Interviewer: Which surface does this minibinder cover on its target, a toxin from Novosphingobium?

The target sequence is: MRVLEFSRAAVADLARIWRYSSANWGAQQADCYARELRYACRQLADGRKIGRMTIAQDGMFKLRSGAHMIYYRMTTKQVTVIRVLHAKQDVDRHL

The starting binder is: MRRRRFSKREREIIRELRALERAILIIIGIDEREPIEAVDAVIEAIGGGRRREARRILRRFARRNPDFFYADEFLEIVDRLR

Predicted complex (target, then binder):
């Protein structure tokens, strides 16, 4: 089982996602969606899911969760979530 | 007469503080009461026009909780009130 960590940019992404979701669907739905994102990150750290390697960066992987793509790096001991971006964004241009 | 406790800039800062709080508590999974109480105290200080006190609250919180790595993100949000 790997340690799960979040970059400063990923924390900002998650806050923005919660704010957007709350404004559009209310706080309860935003919390529910947030818990789904957390669960996906846990599955990556626990080795229950493995994302796809990205094309531009060594050691960077991505996994889709809901409307968002989780970008992360992985070692034998940890998963670090780097960014969480809307899945319709061209993330390779924004990384 | 409509009650406006916060300016437009203050409301935006408060929304950002709340969103960061929720991201940390729900998604990152740091389940501690102290960050919630600190954010509540900061919002109260902002509502009273006490911006220096809001920053002091966060700096004290950071000193008391060295293992809470996200205190600087809260400070950055509050610092935009200037």
């Amino acid at each position: 089982m790997r340690v799960l960590e979040f970059s400063r940019a990923a924390v900002a992404d998650l806050a923005r996602i919660w704010r957007y979701s709350s404004a559009n669907w209310g706080a309860q739905q935003a919390d529910c969606y947030a818990r789904e994102l957390r669960y996906a990150c846990r599955q990556l750290a626990d080795g229950r899911k493995i994302g796809r390697m990205t094309i531009a960066q060594d050691g960077m992987f991505k996994l889709r969760s809901g409307a968002h793509m989780i970008y992360y790096r992985m070692t034998t001991k940890q998963v670090t979530v780097i960014r969480v971006l809307h899945a319709k964004q061209d993330v390779d241009r924004h990384l | 007469m409509r009650r406006r406790r916060f300016s437009k800039r203050e409301r935006e800062i408060i929304r950002e503080l709340r969103a960061l709080e929720r991201a940390i508590l729900i998604i990152i999974g740091i389940d501690e009461r102290e960050p919630i109480e600190a954010v509540d105290a900061v919002i109260e200080a902002i509502g009273g026009g006490r911006r220096r006190e809001a920053r002091r609250i966060l700096r004290r919180f950071a000193r008391r909780n060295p293992d809470f790595f996200y205190a600087d993100e809260f400070l950055e949000i509050v610092d935009r009130l200037r």

Designer: It covers a mostly helical face, where the target's hydrophobic Phe6, Val11, Leu14, Ala15, Trp18 and Ala34 lie among charged Arg8, Arg19, Asp31, Arg35 and Arg38. The binder's first helix supplies most of the contact, helped by its fourth helix and nearby loops. All structures and binding changes here are computed, not measured. Each mutant is built on and compared with the template, the best design so far.

Interviewer: The binder's Glu73, in helix four, forms a salt bridge with target Arg8. With leucine in place of Glu73, is binding stronger or weaker?

Designer: Stronger, by prediction, so this becomes the template. Leucine meets target Val11, while binder Ile24 gains contact with Val11 and binder Ile27 with target Phe6. Hydrophobic packing seems worth more here than the salt bridge.

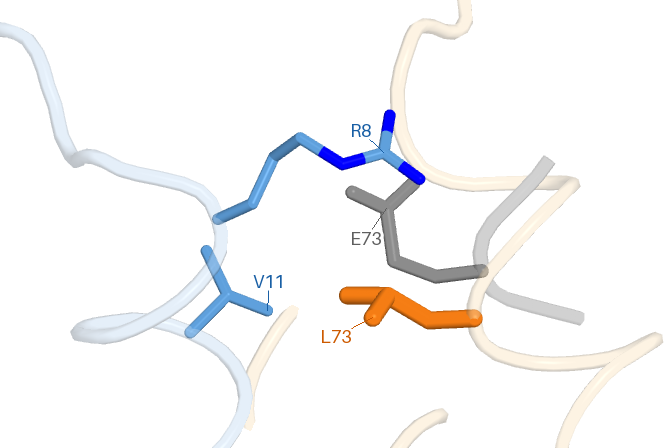
Leucine in place of Glu73, with the old side chain gray, the new one orange, and target Arg8 and Val11 blue. Throughout, dashed lines are the polar contacts of just the one model drawn; a bond that most other predictions lack is treated as absent in the text.

Interviewer: Arg80, further along that helix, has no lasting target contact. Does lysine in place of Arg80 make the binder stick better?

Designer: No, predicted binding stays roughly where it was, and the template stands. Lysine keeps the charge and is equally uninvolved. Backbone hydrogen bonds from binder Ile27 and Ile28 to target Arg38 disappear, at no apparent cost.

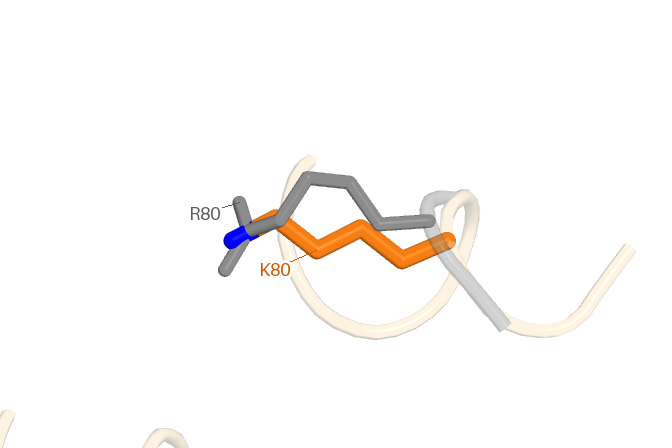
Lysine in place of Arg80, with no target residue near enough to draw.

Interviewer: In the binder's first helix, Ala19 rests against target Ala15, Trp18 and Arg19. Would I regret ordering leucine in place of Ala19?

Designer: Probably; predicted binding gets far worse. The mutant cannot be placed reliably on the target. I infer that alanine fills a space too tight for leucine.

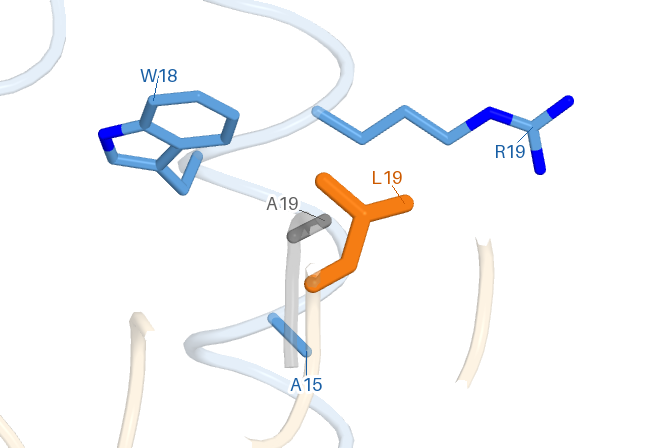
Leucine in place of Ala19, beside target Ala15, Trp18 and Arg19.

Interviewer: Binder Arg22, in helix one, lies against target Trp18 and pairs with Asp31, near Arg35. Binder Asp72, in helix four, pairs with target Arg8. Do glutamate in place of Arg22 and glutamine in place of Asp72 together weaken binding?

Designer: Yes, greatly, in the prediction, and no dependable bound arrangement emerges. Glutamate would probably repel target Asp31, and glutamine cannot form a salt bridge, but this mutant cannot separate their effects.

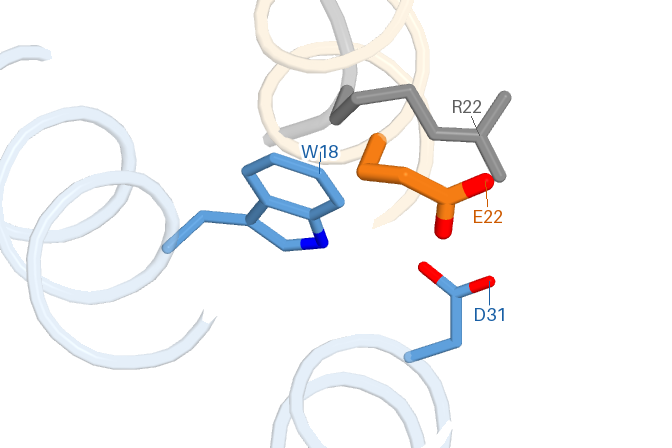
Glutamate in place of Arg22, beside target Trp18 and Asp31.

Interviewer: The binder's loop residue Gly29 grazes target Arg38, and its Ala71, in helix four, has no stable contact. With proline in place of Gly29 and isoleucine in place of Ala71, would binding suffer?

Designer: No, it is expected to hold steady, so the template stays. The binder sits differently, though neither new residue engages the target. Either edit could be masking an effect of the other.

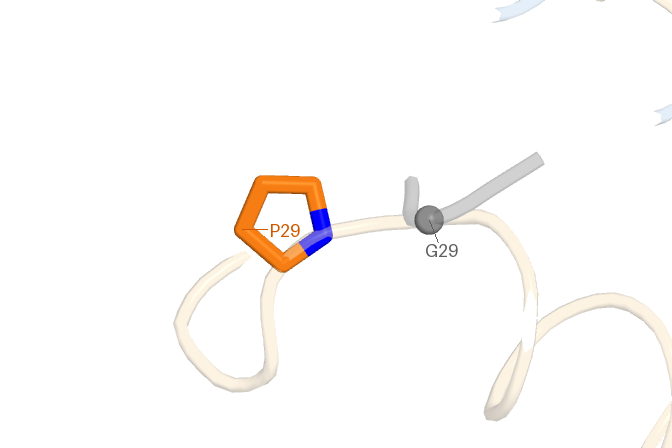
Proline in place of Gly29, with the old binder laid onto the new pose and no target residue close enough to show.

Interviewer: Tyr70, in a binder loop, hydrogen-bonds to the backbone of target Phe6 and leans on Val11. Is leucine in place of Tyr70 stronger or weaker?

Designer: Much weaker, as modelled, with no trustworthy placement on the target. Leucine is still hydrophobic, but lacks the ring and hydroxyl that probably anchor this loop.

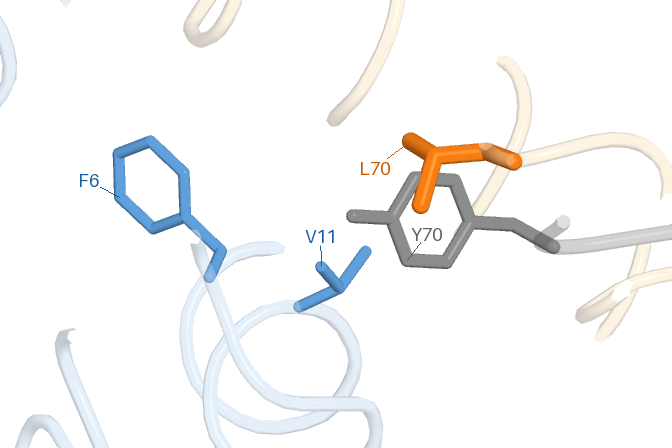
Leucine in place of Tyr70, beside target Phe6 and Val11.

Interviewer: Return to binder Asp72 and its salt bridge with target Arg8. Does leucine in place of Asp72 improve the grip?

Designer: No, it makes predicted binding worse. Leucine only brushes Arg8, and hydrogen bonds vanish between binder Tyr70 and target Phe6, and between binder Ile28 and target Arg38. The charge pair may help position the neighboring loop.

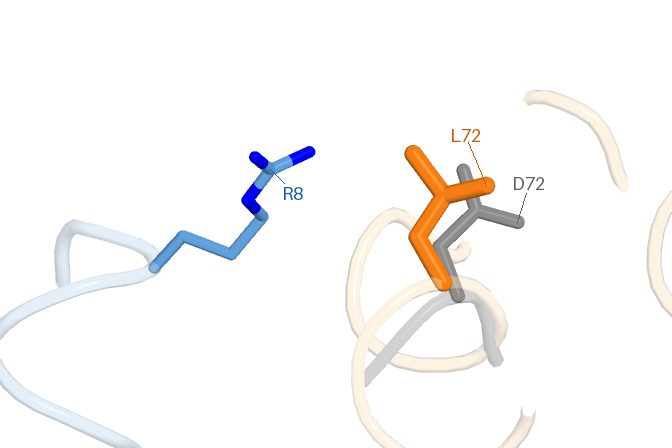
Leucine in place of Asp72, beside target Arg8.

Interviewer: Ile27 ends the binder's first helix, touching target Phe6 and Leu14, with a backbone hydrogen bond to Arg38. Does phenylalanine in place of Ile27 weaken binding?

Designer: No, it strengthens predicted binding and is carried forward. The ring contacts target Phe6, Leu14, Ala34, Leu37 and Arg38. It seems to fill a hydrophobic hollow more completely, outweighing the loss of binder Ile28's backbone hydrogen bond to Arg38.

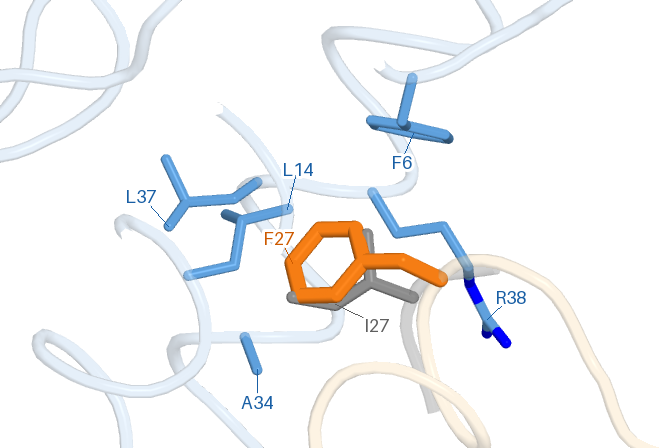
Phenylalanine in place of Ile27, among target Phe6, Leu14, Ala34, Leu37 and Arg38.

Interviewer: Binder Leu73 now lies against target Arg8 and Val11. With tyrosine in place of Leu73, would binding suffer?

Designer: Yes, badly, according to the prediction. Tyrosine keeps Arg8 but loses Val11, and binder Glu16, Ala19 and Ile24 lose contact with target Arg19, Trp18 and Val11, respectively. The larger ring may keep the first helix from settling.

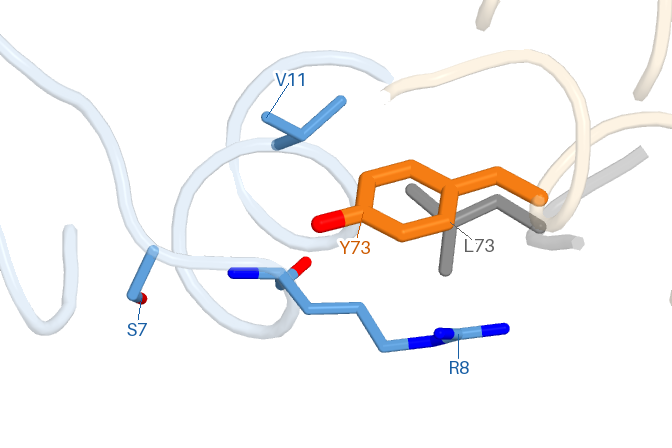
Tyrosine in place of Leu73, beside target Ser7, Arg8 and Val11.

Interviewer: In this template, binder Gly29 has no persistent target contact. Is proline in place of Gly29, on its own, stronger or weaker?

Designer: Stronger, as computed, and it joins the template. Proline does not engage the target either, and binder Arg15 merely comes near the like-charged target Arg19, so contacts don't explain the gain. Proline may stiffen the loop. Its earlier appearance involved both a companion edit and a different template.

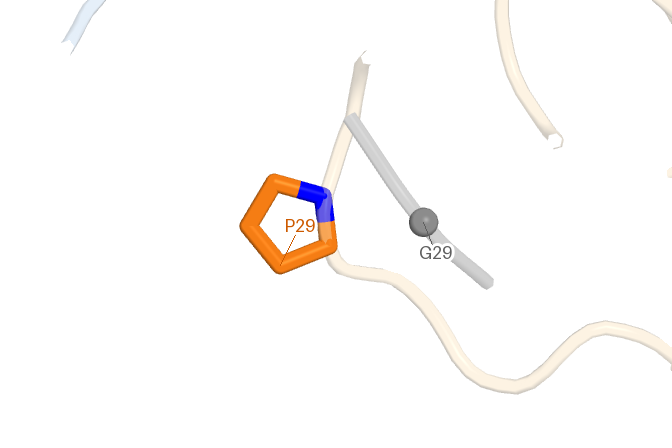
Proline in place of Gly29, with no target residue within drawing range.

Interviewer: Binder Phe27 sits among target Phe6, Leu14, Ala34, Leu37 and Arg38. Does leucine in place of Phe27 make it stick better?

Designer: No, modelled binding is far worse. Leucine picks up target Val11 but misses Ala34 and Leu37, and binder Ile28 loses target Phe6. Like isoleucine, leucine appears too small to span this hollow.

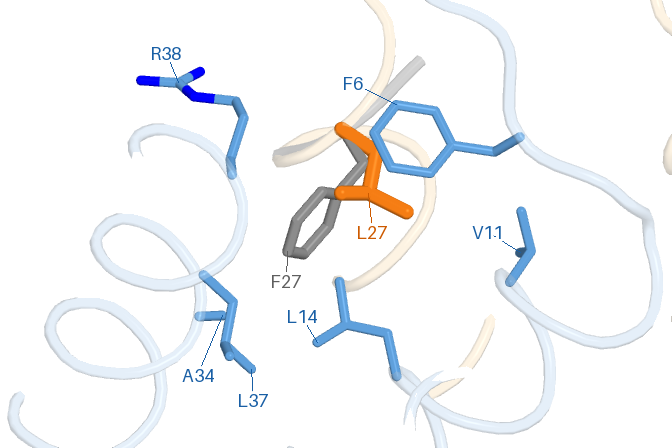
Leucine in place of Phe27, among target Phe6, Val11, Leu14, Ala34, Leu37 and Arg38.

Interviewer: In the binder's first helix, Arg15 is near target Arg19, while Ala23 touches target Leu14 and Ala15. Would I regret serine in place of Arg15 together with isoleucine in place of Ala23?

Designer: No, predicted binding improves, and both enter the template. Serine hydrogen-bonds to target Arg19, and isoleucine adds target Trp18 to alanine's contacts. Binder Ile26 trades target Ala34 for Arg38. Relieved repulsion and fuller packing are both plausible, but neither edit is isolated.

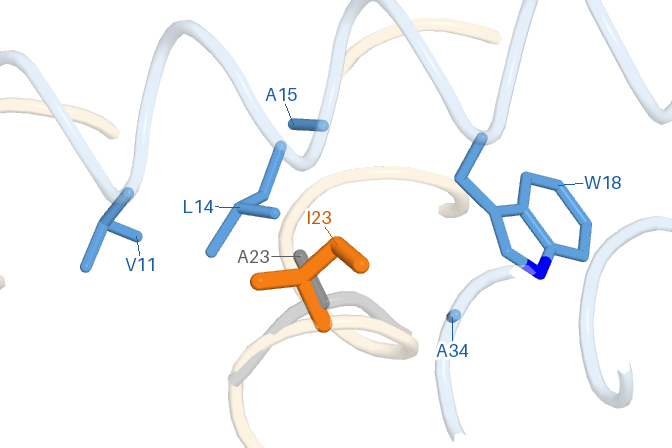
Isoleucine in place of Ala23, among target Val11, Leu14, Ala15, Trp18 and Ala34.

Interviewer: The binder's loop residue Phe69 just skims target Arg8. Does lysine in place of Phe69 weaken binding?

Designer: No, computed binding looks unaffected, and the template keeps phenylalanine. Lysine forms a salt bridge with target Glu5, which may add little because water competes for charges at an interface's edge.

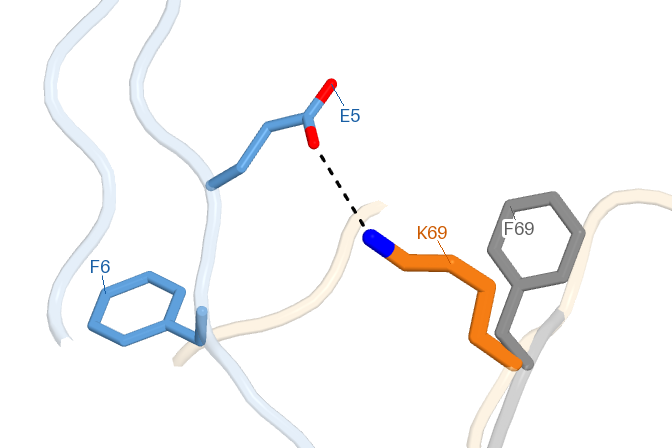
Lysine in place of Phe69, beside target Glu5 and Phe6.

Interviewer: Glu37, in the binder's second helix, has no regular target partner. With arginine in place of Glu37, would binding suffer?

Designer: Yes, it is predicted to. Arginine finds no partner either, so contacts offer no explanation. Possibly the added positive charge is unwelcome in a binder facing so many arginines.

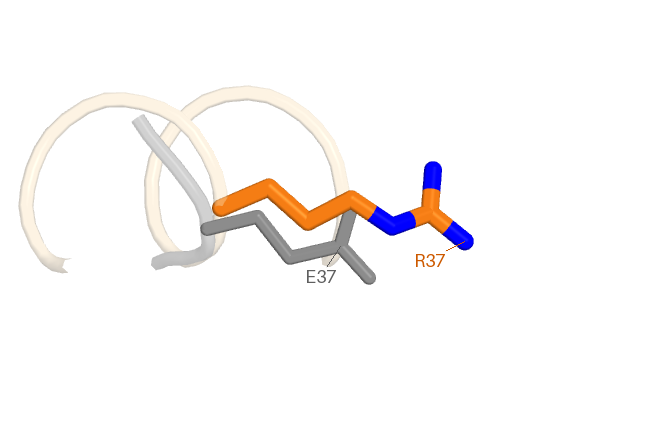
Arginine in place of Glu37, with no target residue close enough to appear.

Interviewer: Binder Tyr70 now touches target Arg8 and Val11 and still hydrogen-bonds to the Phe6 backbone. Is tryptophan in place of Tyr70 stronger or weaker?

Designer: Far weaker, in the model. Tryptophan holds no lasting contact, although binder Phe69 and Glu76 now engage target Arg8. Taken with the leucine mutant, this suggests the site needs tyrosine's particular shape and hydroxyl.

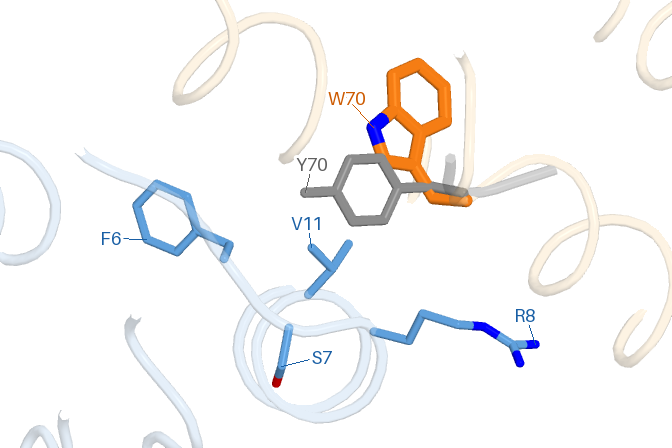
Tryptophan in place of Tyr70, beside target Phe6, Ser7, Arg8 and Val11.

Interviewer: Ala62, in the binder's third helix, makes no sustained target contact. Does glycine in place of Ala62 help it stick?

Designer: No, expected binding gets worse. The contacts give no reason, since glycine makes none either. Its flexibility may destabilize the helix.

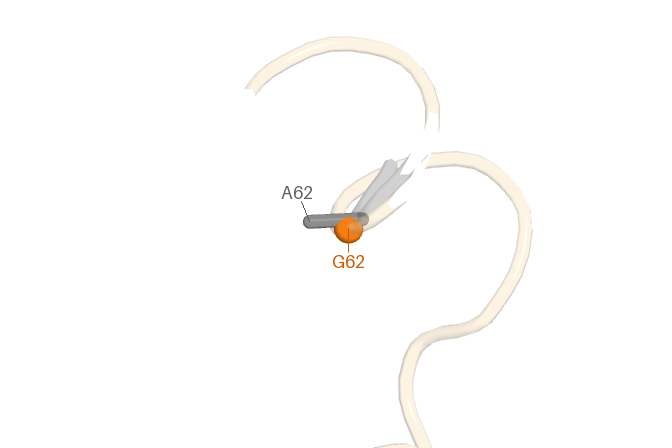
Glycine in place of Ala62, with no target residue near enough to show.

Interviewer: Binder Glu21, in helix one, and Gly48, in helix two, both lack stable target contacts. Would I regret tyrosine in place of Glu21 with arginine in place of Gly48?

Designer: Probably; predicted binding drops sharply. Neither new residue engages the target, leaving the loss unexplained. Either edit, or both, might disturb the binder's own fold.

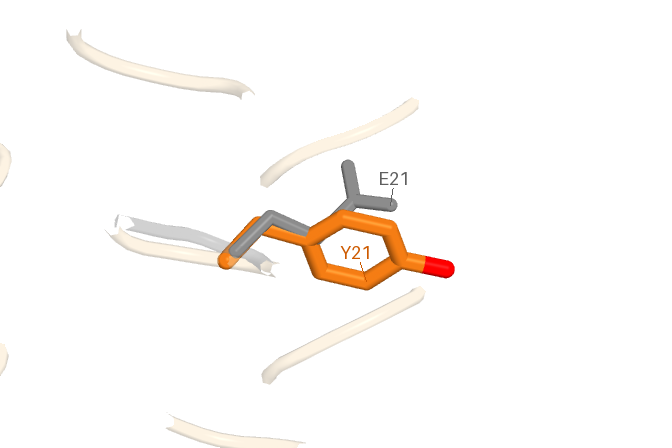
Tyrosine in place of Glu21, with no target residue in drawing range.

Interviewer: The binder's Ser7, in a loop before helix one, has no consistent target contact. Does threonine in place of Ser7 weaken binding?

Designer: No, modelled binding looks unaffected, and serine stays. Threonine also remains out of the interface, where such a similar side chain is presumably easy to accommodate.

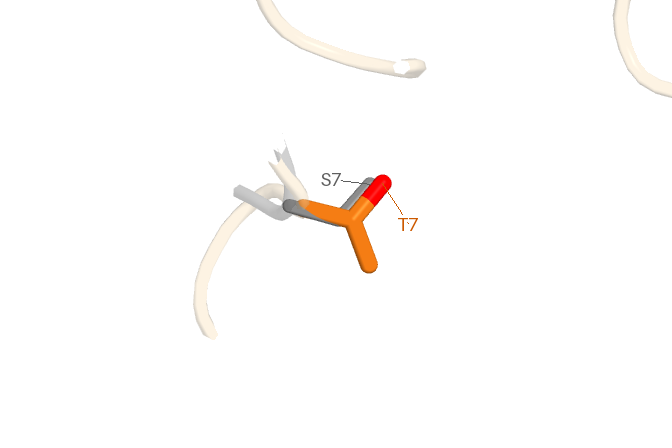
Threonine in place of binder Ser7, with no target residue close enough to draw.

Interviewer: Asp67, in another binder loop, likewise has no firm target contact. With glycine in place of Asp67, would binding suffer?

Designer: No, it is predicted to hold steady, leaving the template unchanged. Glycine adds no contact, and a loop probably tolerates its flexibility better than a helix does.

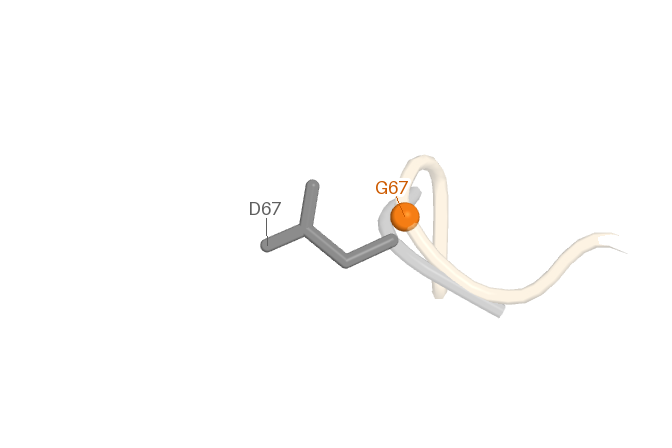
Glycine in place of Asp67, with no target residue near enough to include.

Interviewer: Which design comes out best overall?

Designer: The one with serine in place of Arg15, isoleucine in place of Ala23, phenylalanine in place of Ile27, proline in place of Gly29 and leucine in place of Glu73. It is predicted to bind far better than the start, with a confidently modelled interface.

Its sequence is: MRRRRFSKREREIISELRALERIILIFIPIDEREPIEAVDAVIEAIGGGRRREARRILRRFARRNPDFFYADLFLEIVDRLR

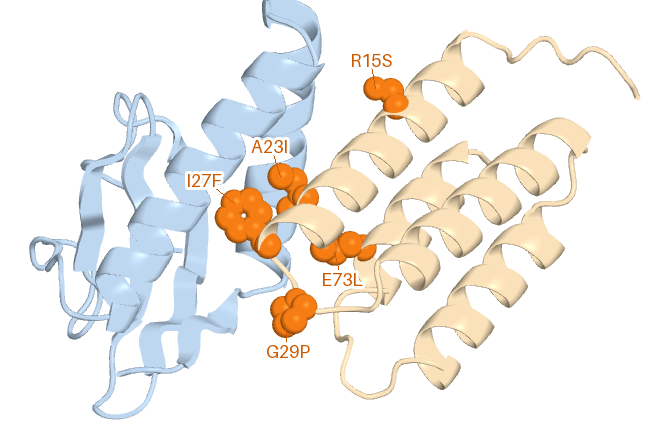
The whole final complex, with the target pale blue, the binder pale orange and side chains that differ from the start as orange spheres.

Interviewer: So what does this target want from a binder?

Designer: The predictions favor a first helix with closely fitted hydrophobic side chains: small alanine at binder position 19, and phenylalanine at 27, reaching target Ala34 and Leu37. Serine at 15 and isoleucine at 23 are favored as a pair. Binder Arg22, against target Trp18 and Asp31, looks worth keeping, though the evidence comes from a double edit.

Around target Phe6, Arg8 and Val11, they favor tyrosine at binder position 70 for its backbone hydrogen bond, aspartate at 72 for its charge, and medium-sized, hydrophobic leucine at 73. Proline at 29 appears to help indirectly.

They argue against extra bulk at 19, smaller aliphatic residues at 27, tyrosine at 73 and replacing Tyr70. Even away from the interface, they counsel avoiding glycine at helical position 62, charge reversal at 37, and tyrosine at 21 combined with arginine at 48.